The target is a response regulator from Bacteroidota, possibly a single domain of the full protein.

Target sequence: MSSAIKILLADDDKEDQLILSDAFEQIGITNVVHFVDNGENALRHLEQCYVENALPQLIILDLNMPRMNGTQTLRLAKKDERFKHIPIIIYSTSLNNIEKDECIRLGAHSYIIKPLTFSEYVKSAQYFYNLCSTN

Starting binder sequence: MSAEEYALMLYRKGRRRYKELARQLGGNLPPVKMVFPDANGRPVAEVVQTPETAELTDAEQEERVRRAMREYAAAQ

In silico complex, binder last:
């Protein structure tokens, strides 16, 4: 099993972090996700990864985070020549089409609604991992 | 975290999201079967969330999950 981080996930909800971490474990994947709790920490982590030649292959952003929300984080990452090539998925509880359309316009790879059940989180984890494998 | 604590966490989050999704869609959602795993991914309880059950108090919701876990354990 690779010890290299492939996915950066920003979400201030520790329960969501735990659930998704467990979903990855159920499909046999560990130690490939780095969790941060806001957009500022996500960007700071990306800067460190850039210096270390260890950028993640996928970024997953929740929209509602303190200090720097997911939309602002998306905007900043997609304007940065160092990071704009990394696919960014918005993983949100909101069905707001205006917000979804804005995220896509800003360059998000996709906008996915957080599921209601654990089995659907497992499907999300498989999908996220498969995106890394095809990059 | 114990299996009970984990199941209650999953149930609470799923219930909250069920209600929020229904609100965003302007109506009720169909029933959703929520299946709760143990540490090995095996089912240890299941509960059906409906518009009616989503309105139960927190204490009633917790009792529903605990009863479902006891019933699952008894059937093993």
């Amino acid at each position: 099993m690779s010890s290299a981080i492939k996915i950066l996930l920003a979400d201030d909800d520790k329960e969501d972090q735990l659930i998704l971490s467990d979903a990855f474990e159920q499909i046999g994947i560990t130690n490939v996700v780095h969790f941060v709790d806001n957009g500022e920490n996500a960007l700071r982590h990306l800067e460190q990864c850039y210096v270390e030649n260890a950028l993640p292959q996928l970024i997953i952003l929740d929209l509602n985070m303190p200090r720097m929300n997911g939309t602002q984080t998306l905007r900043l990452a997609k304007k940065d020549e160092r990071f704009k090539h990394i696919p960014i998925i918005i993983y949100s509880t909101s069905l707001n089409n205006i917000e979804k359309d804005e995220c896509i316009r800003l360059g998000a790879h996709s906008y996915i609604i957080k599921p209601l059940t654990f089995s659907e989180y497992v499907k999300s984890a498989q999908y996220f991992y498969n995106l890394c494998s095809t990059n | 975290m114990s299996a009970e604590e984990y199941a209650l966490m999953l149930y609470r989050k799923g219930r909250r999201r069920y209600k929020e999704l229904a609100r965003q869609l302007g109506g009720n959602l169909p029933p959703v079967k929520m299946v709760f795993p143990d540490a090995n991914g095996r089912p240890v309880a299941e509960v059906v969330q409906t518009p009616e059950t989503a309105e139960l108090t927190d204490a009633e919701q917790e009792e529903r999950v605990r009863r479902a876990m006891r019933e699952y354990a008894a059937a093993q």

All structures and binding outcomes described here are computational predictions, and none has been measured.

## Trial 1: M9K/R17N

Each trial is compared with the reference, the best design so far, which is initially the starting binder. M9K/R17N alters the binder's first helix. Met9 rests against target Glu15, Leu18 and Ile19. Arg17 forms a salt bridge with target Asp16, hydrogen-bonds to Tyr121 and lies along Thr93 and the like-charged Lys114.

After these swaps, the binder shows a large predicted loss in affinity. It cannot be placed reliably on the target, so its new contacts are unknown. Lysine may suit the partly hydrophobic site poorly, and asparagine lacks arginine's reach and charge, but their effects cannot be separated.

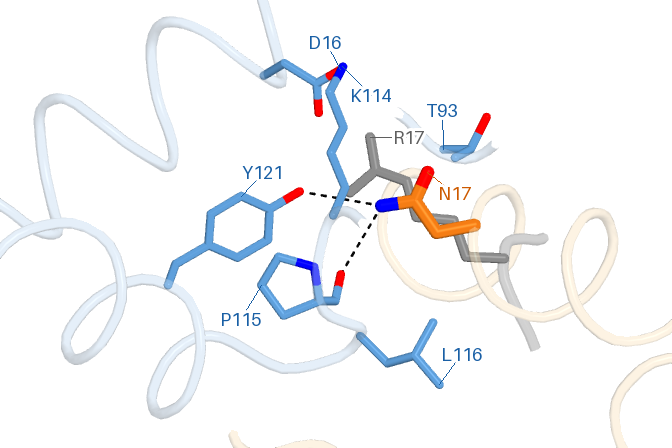
R17N beside target Asp16, Lys114 and Tyr121, with the old side chain gray, the new one orange and target residues blue. Throughout, dashed lines are the polar contacts of just the one model drawn; the text goes by what most predictions agree on, which may be fewer bonds.

## Trial 2: L10V/R12K

Binder Leu10 contacts target Ile19 and Phe118, and binder Arg12 pairs with target Glu15. When the L10V/R12K variant is set against the reference, its predicted binding is inferior.

Val10 keeps Ile19 but loses Phe118, and Lys12 has no lasting partner. Binder Tyr6 also leaves target Leu18, while binder Met34 gains target Thr117. Valine may be too short to span the hydrophobic patch, although neither swap is tested alone.

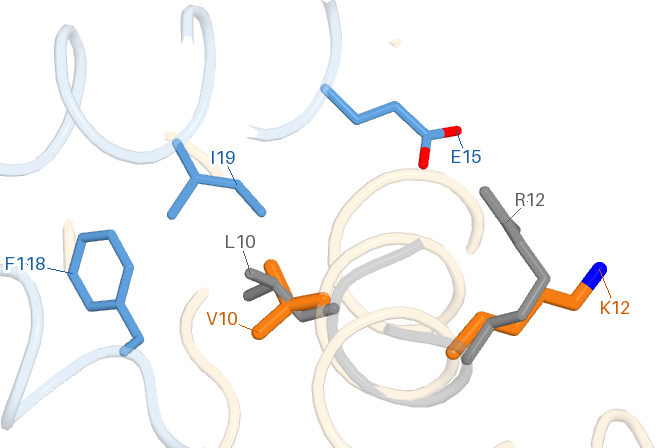
L10V/R12K with target Glu15, Ile19 and Phe118.

## Trial 3: Q24I/P37K

Binder Gln24 hydrogen-bonds to the backbone of target Thr93 and Leu95 and leans against Leu95. Pro37, in the binder's first strand, touches target Phe118. Versus the reference, Q24I/P37K is predicted to bind far worse.

No dependable bound arrangement emerges. Isoleucine's side chain cannot make hydrogen bonds, and lysine brings charge to a hydrophobic contact, so either swap could be responsible.

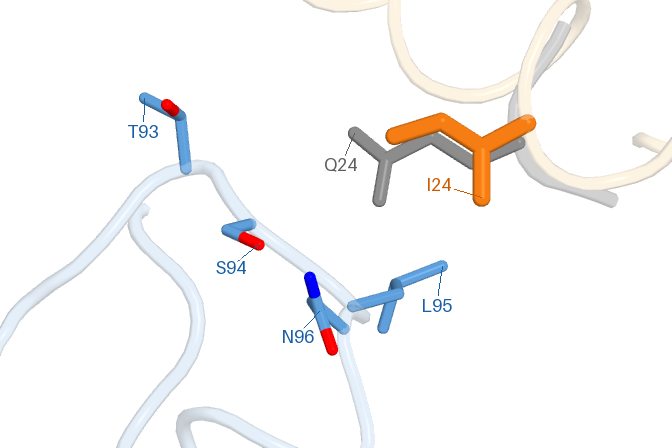
Q24I with target Thr93, Ser94, Leu95 and Asn96.

## Trial 4: L25G/V32L

Binder Leu25 contacts target Leu95, while binder Val32 only grazes target Leu116 and Thr117. In the model, L25G/V32L seems roughly binding-neutral, and the reference stays.

Neither new residue holds a contact, and binder Met9 and Pro37 lose target Leu18 and Phe118, respectively. However, binder Pro30 now meets target Leu116, and binder Arg42 forms a salt bridge with target Glu25. These gains may offset the losses.

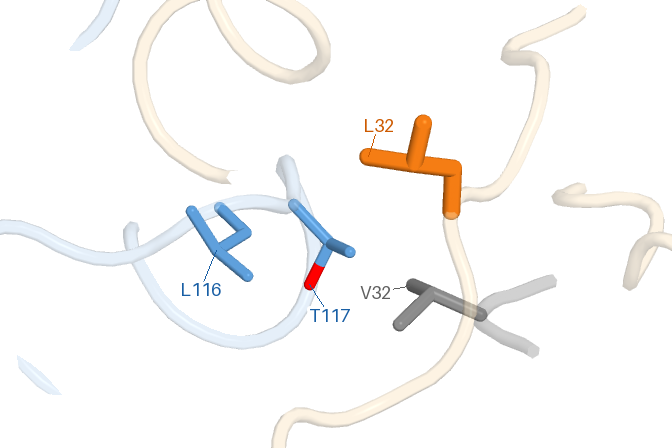
V32L with target Leu116 and Thr117.

## Trial 5: G14F

Gly14, in the binder's first helix, has no side chain and makes only faint contact with target Leu116. Under G14F, the predicted interface becomes much stronger, and this variant becomes the reference.

Phe14 nestles among target Ile19, Leu116, Thr117, Phe118 and Tyr121. Binder Arg17 gains a hydrogen bond to the backbone of target Pro115, although binder Tyr6 loses target Leu18. The ring probably fills a largely hydrophobic hollow that glycine leaves empty, and replacing glycine may also steady the helix.

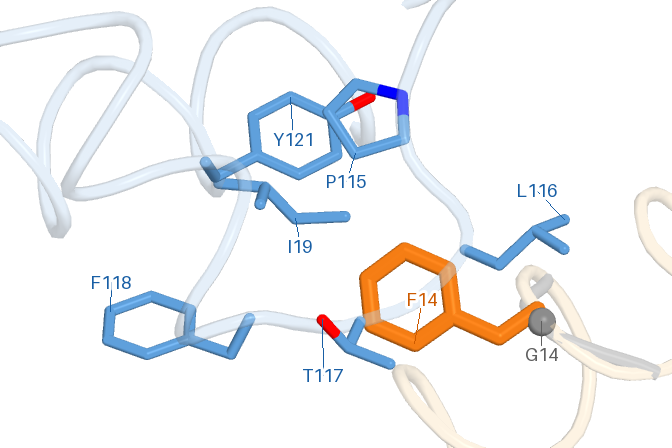
G14F with target Ile19, Leu116, Thr117, Phe118 and Tyr121.

## Trial 6: A45V

Ala45 sits in the binder's second strand and has no persistent contact with the target. After A45V, the binder shows a predicted loss in affinity relative to the reference.

Val45 does not engage the target either, so contacts do not explain the result. The extra bulk might disturb the binder's own fold.

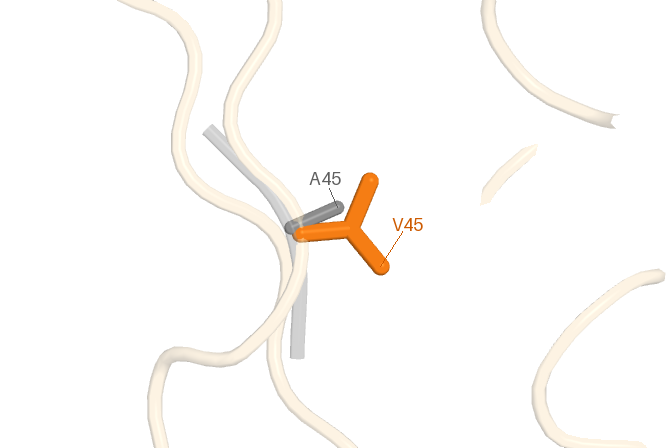
A45V, with no target residue near enough to be drawn.

## Trial 7: Y11L/L21R

Both swaps fall in the binder's first helix, where Tyr11 makes no regular target contact and Leu21 lies against target Leu95 and Leu116. Set against the reference, the Y11L/L21R variant has superior predicted binding, and both swaps are carried forward.

Arg21 retains both leucine contacts and adds a hydrogen bond to the backbone of target Lys114. Arginine plausibly suits this site because its hydrocarbon stem can cover the leucines while its tip donates to a carbonyl. Leu11 stays off the interface but could contribute indirectly, so the gain belongs to the pair.

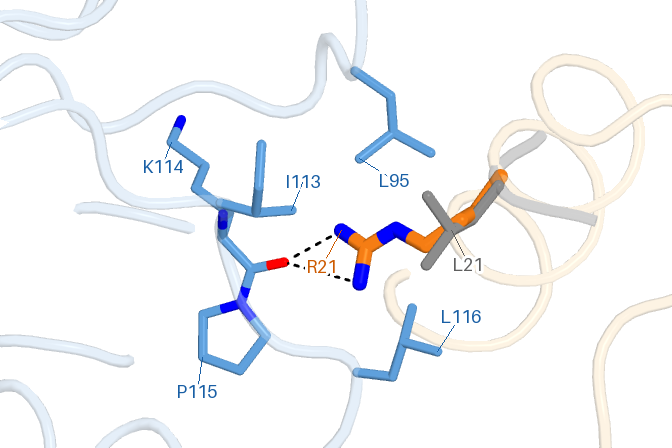
L21R with target Leu95, Lys114 and Leu116.

## Trial 8: Q49F/Y72L

Gln49 lies in the binder's second strand and Tyr72 in its second helix, and neither consistently touches the target. Versus the reference, Q49F/Y72L is expected to bind worse.

Phe49 and Leu72 likewise stay clear of the target. The contacts offer no explanation, though altered packing within the binder is possible.

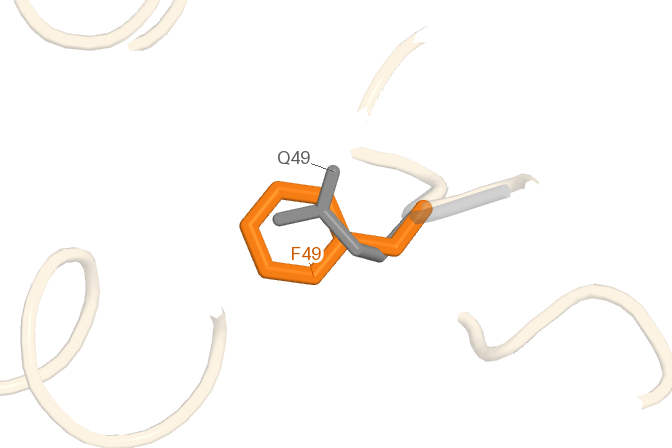
Q49F, with no target residue within drawing range.

## Trial 9: Y6F/R17E

Binder Tyr6 touches and hydrogen-bonds to target Asp22. Binder Arg17 pairs with target Asp16, hydrogen-bonds to Tyr121 and the Pro115 backbone, and runs along Thr93, Lys114 and Leu116. By prediction, Y6F/R17E seems to hurt binding severely.

Phe6 still touches Asp22 and gains target Phe118, but lacks the hydroxyl for the hydrogen bond. Glu17 loses the arginine's network and places negative charge beside Asp16, while binder Lys13 loses its salt bridge to target Glu15. Charge reversal is the likeliest cause, although the missing hydroxyl may add to it.

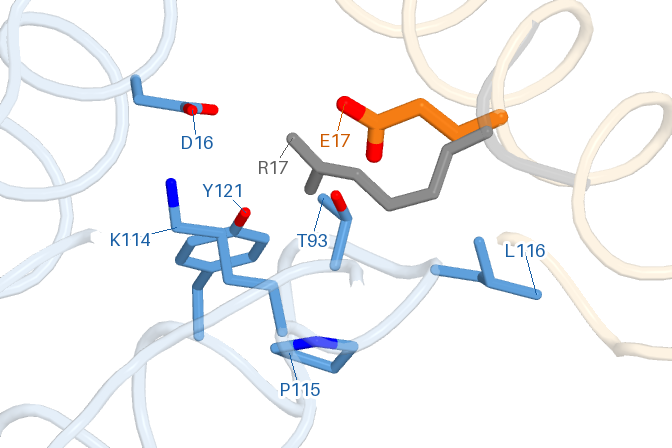
R17E with target Asp16, Lys114, Pro115 and Tyr121.

## Trial 10: F14L

Binder Phe14 occupies the hollow lined by target Ile19, Leu116, Thr117, Phe118 and Tyr121. Under F14L, the modelled interface becomes weaker.

Leu14 keeps Leu116 and Thr117 but no longer reaches Ile19 or the aromatic residues. With the rest of the binder unchanged, the smaller side chain apparently fills the site less completely.

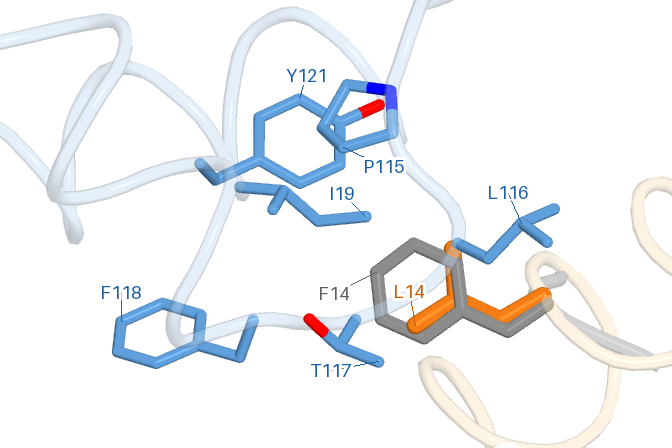
F14L with target Ile19, Leu116, Thr117, Phe118 and Tyr121.

## Trial 11: Y18T/Q24I

Binder Tyr18 rests against target Leu116, and binder Gln24 touches target Leu95 and hydrogen-bonds to its backbone. After Y18T/Q24I, the binder shows a large computed loss in affinity.

Thr18 only brushes Leu116, and binder Val32 loses that residue too. Ile24 keeps the Leu95 contact without the hydrogen bond. Q24I also features in the large predicted loss of trial 3, which suggests that the amide matters, but exposing Leu116 could be just as costly here.

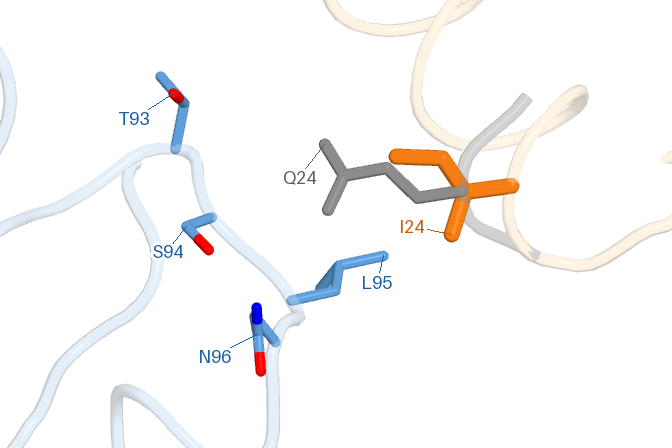
Q24I with target Thr93, Ser94, Leu95 and Asn96.

## Trial 12: M1Q

Met1, in the loop at the binder's N terminus, makes glancing contact with target Leu18. When the M1Q variant is set against the reference, its predicted binding is nearly indistinguishable, and the swap is not kept.

Gln1 touches Leu18 just as lightly. This position probably buries too little surface for its polarity to matter.

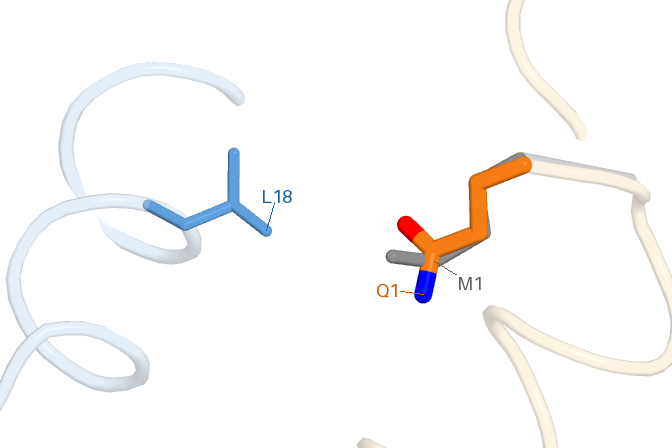
M1Q with target Leu18.

## Trial 13: K13T/R21T

Binder Lys13 forms salt bridges with target Asp13 and Glu15 and lies along Asp16 and Ile19. Binder Arg21 covers target Leu95 and Leu116 and bonds to the Lys114 backbone. Versus the reference, K13T/R21T is predicted to bind worse.

Thr13 hydrogen-bonds to Glu15 and keeps Ile19, but cannot form salt bridges. Thr21 loses the backbone bond and hardly reaches the leucines. Binder Arg16 now pairs with target Asp13, and binder Met9 gains target Leu18, but these additions apparently do not make up for the lost length and charge.

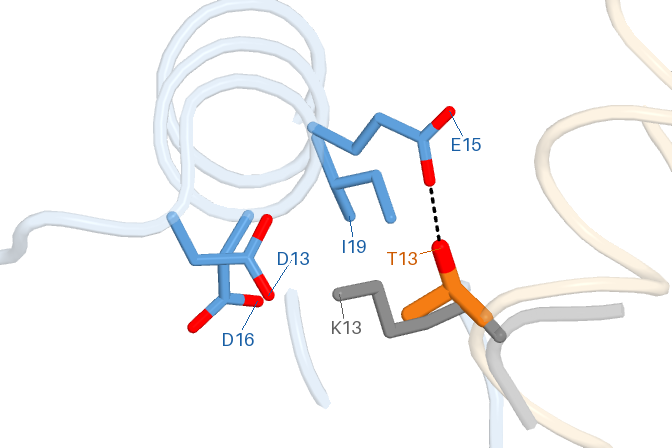
K13T with target Asp13, Glu15, Asp16 and Ile19.

## Trial 14: V32S

In the current reference, Val32 of the binder's first strand sits against target Leu116. Computationally, V32S seems to hurt binding.

Ser32 only skims Leu116 and Thr117. A small polar side chain is probably a poorer neighbor for the leucine, and serine may also support the strand less well than valine.

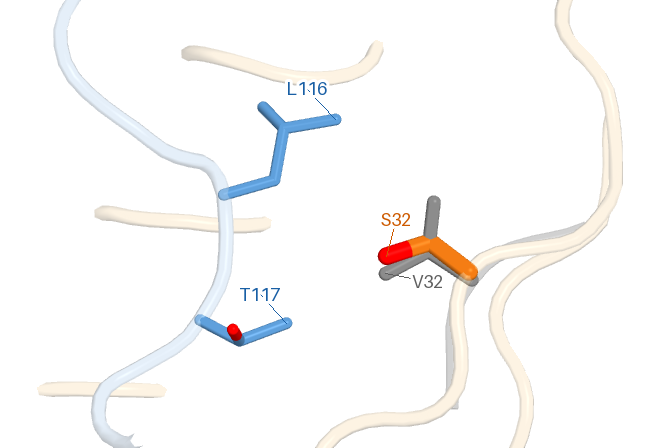
V32S with target Leu116 and Thr117.

## Trial 15: V32S/M34F

Binder Val32 contacts target Leu116, and binder Met34, on the same strand, lightly touches Leu116 and Thr117. Under V32S/M34F, the predicted interface becomes much weaker.

Phe34 settles against Thr117, but Ser32 loses its remaining contact. The drop exceeds that of V32S alone, so M34F appears harmful in this setting. The rigid ring may hold the strand away from Leu116.

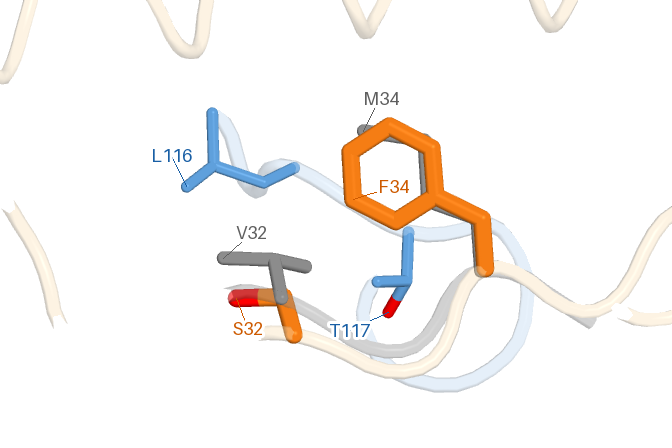
V32S/M34F with target Leu116 and Thr117.

## Trial 16: R12L/F14L

Binder Arg12 has no sustained target contact in the current reference, while binder Phe14 contacts target Ile19, Leu116, Thr117, Phe118 and Tyr121. After R12L/F14L, the binder shows a predicted gain in affinity, and this variant becomes the reference.

Leu12 does not engage the target, Leu14 touches only Leu116 and Thr117, and binder Val32 loses Leu116. Because F14L alone fares worse against the same reference in trial 10, the gain points to R12L, at least alongside Leu14. The contacts do not explain it, though an effect on the helix or its position is conceivable.

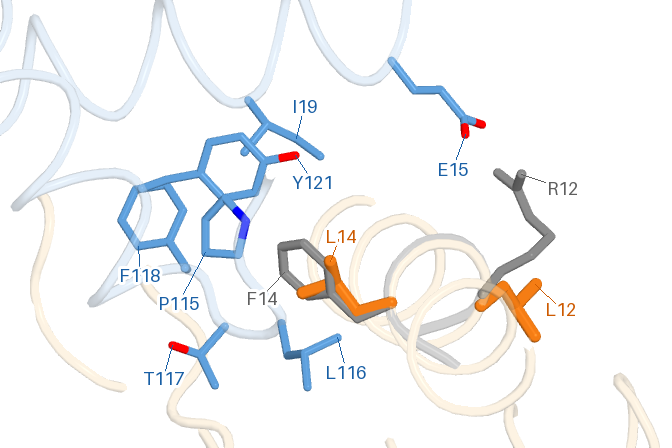
R12L/F14L with target Glu15, Ile19, Leu116, Thr117, Phe118 and Tyr121.

## Trial 17: R21V/K33Q

Binder Arg21 spans target Leu95 and Leu116 and bonds to the Lys114 backbone, whereas binder Lys33 only grazes target Thr117. Set against the reference, the R21V/K33Q variant has far inferior predicted binding.

Val21 scarcely reaches the leucines and cannot make the hydrogen bond, and binder Lys13 loses target Ile19. Gln33 remains as peripheral as Lys33. Shortening residue 21 is the more plausible cause, consistent with trial 13, although neither trial isolates it.

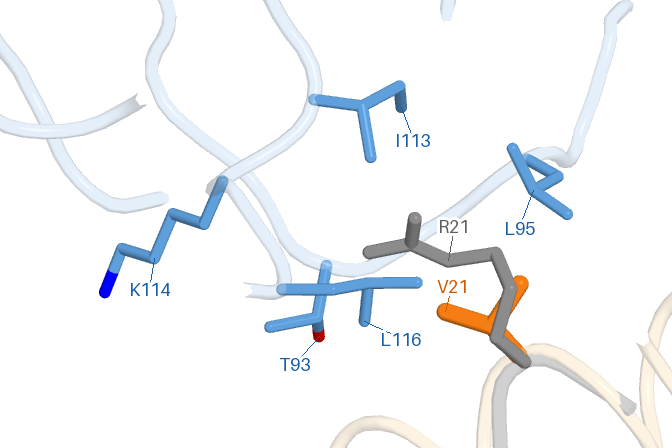
R21V with target Leu95, Lys114 and Leu116.

## Trial 18: R16L

Arg16, in the binder's first helix, has no stable partner on the target. Versus the reference, R16L is predicted to bind about equally well, and it is not kept.

Leu16 finds no partner either, which presumably explains why removing the charge matters little.

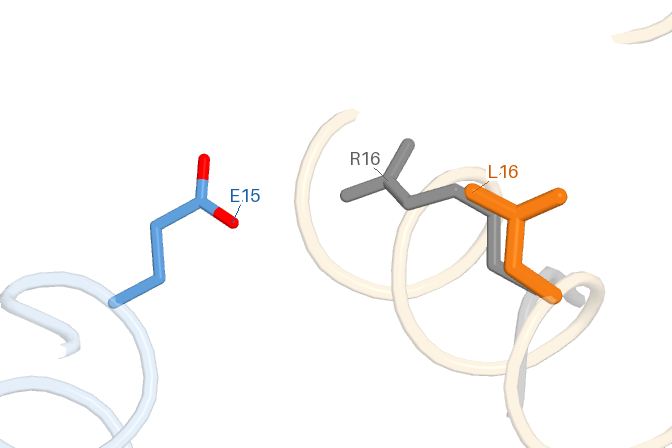
R16L with target Glu15.

## Final design and target preferences

The best design is that of trial 16. It differs from the start by Y11L/R12L/G14L/L21R and is predicted to bind far better, with a confidently modelled interface.

Final binder sequence: MSAEEYALMLLLKLRRRYKERARQLGGNLPPVKMVFPDANGRPVAEVVQTPETAELTDAEQEERVRRAMREYAAAQ

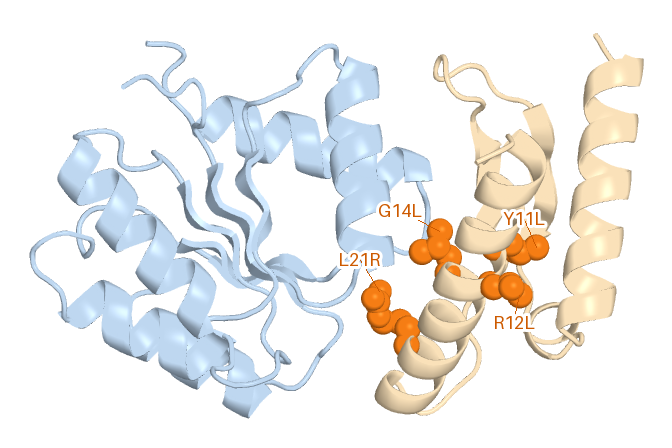
The final complex, with the target pale blue, the binder pale orange and side chains that differ from the start as orange spheres.

The predictions favor a binder whose first helix carries the interface. Long, positive side chains at binder positions 13 and 17 meet the target's acidic Asp13, Glu15 and Asp16, with Arg17 also hydrogen-bonding to Tyr121 and the Pro115 backbone. Binder Arg21 and Gln24 combine contact with target Leu95 and hydrogen bonds to the backbone of the target's loops, and binder Tyr6 offers a hydroxyl to target Asp22. Support for these residues comes from their contacts and from paired swaps, so their individual contributions remain uncertain.

Hydrophobic side chains are favored at binder positions 9, 10 and 14, facing the target's Ile19 and Leu116–Phe118 region. The clearest single gain comes from filling position 14. Phenylalanine outperforms leucine there in direct comparison, although the best design pairs Leu14 with Leu12, and Phe14 with Leu12 is untested. Binder positions 1 and 16 tolerate the swaps tried.

The predictions argue against negative charge near target Asp16, short side chains at binder positions 13, 17 and 21, loss of the amide at 24, and serine at 32, especially with phenylalanine at 34. Positions away from the target also call for care, since swaps there can shift predicted binding in either direction.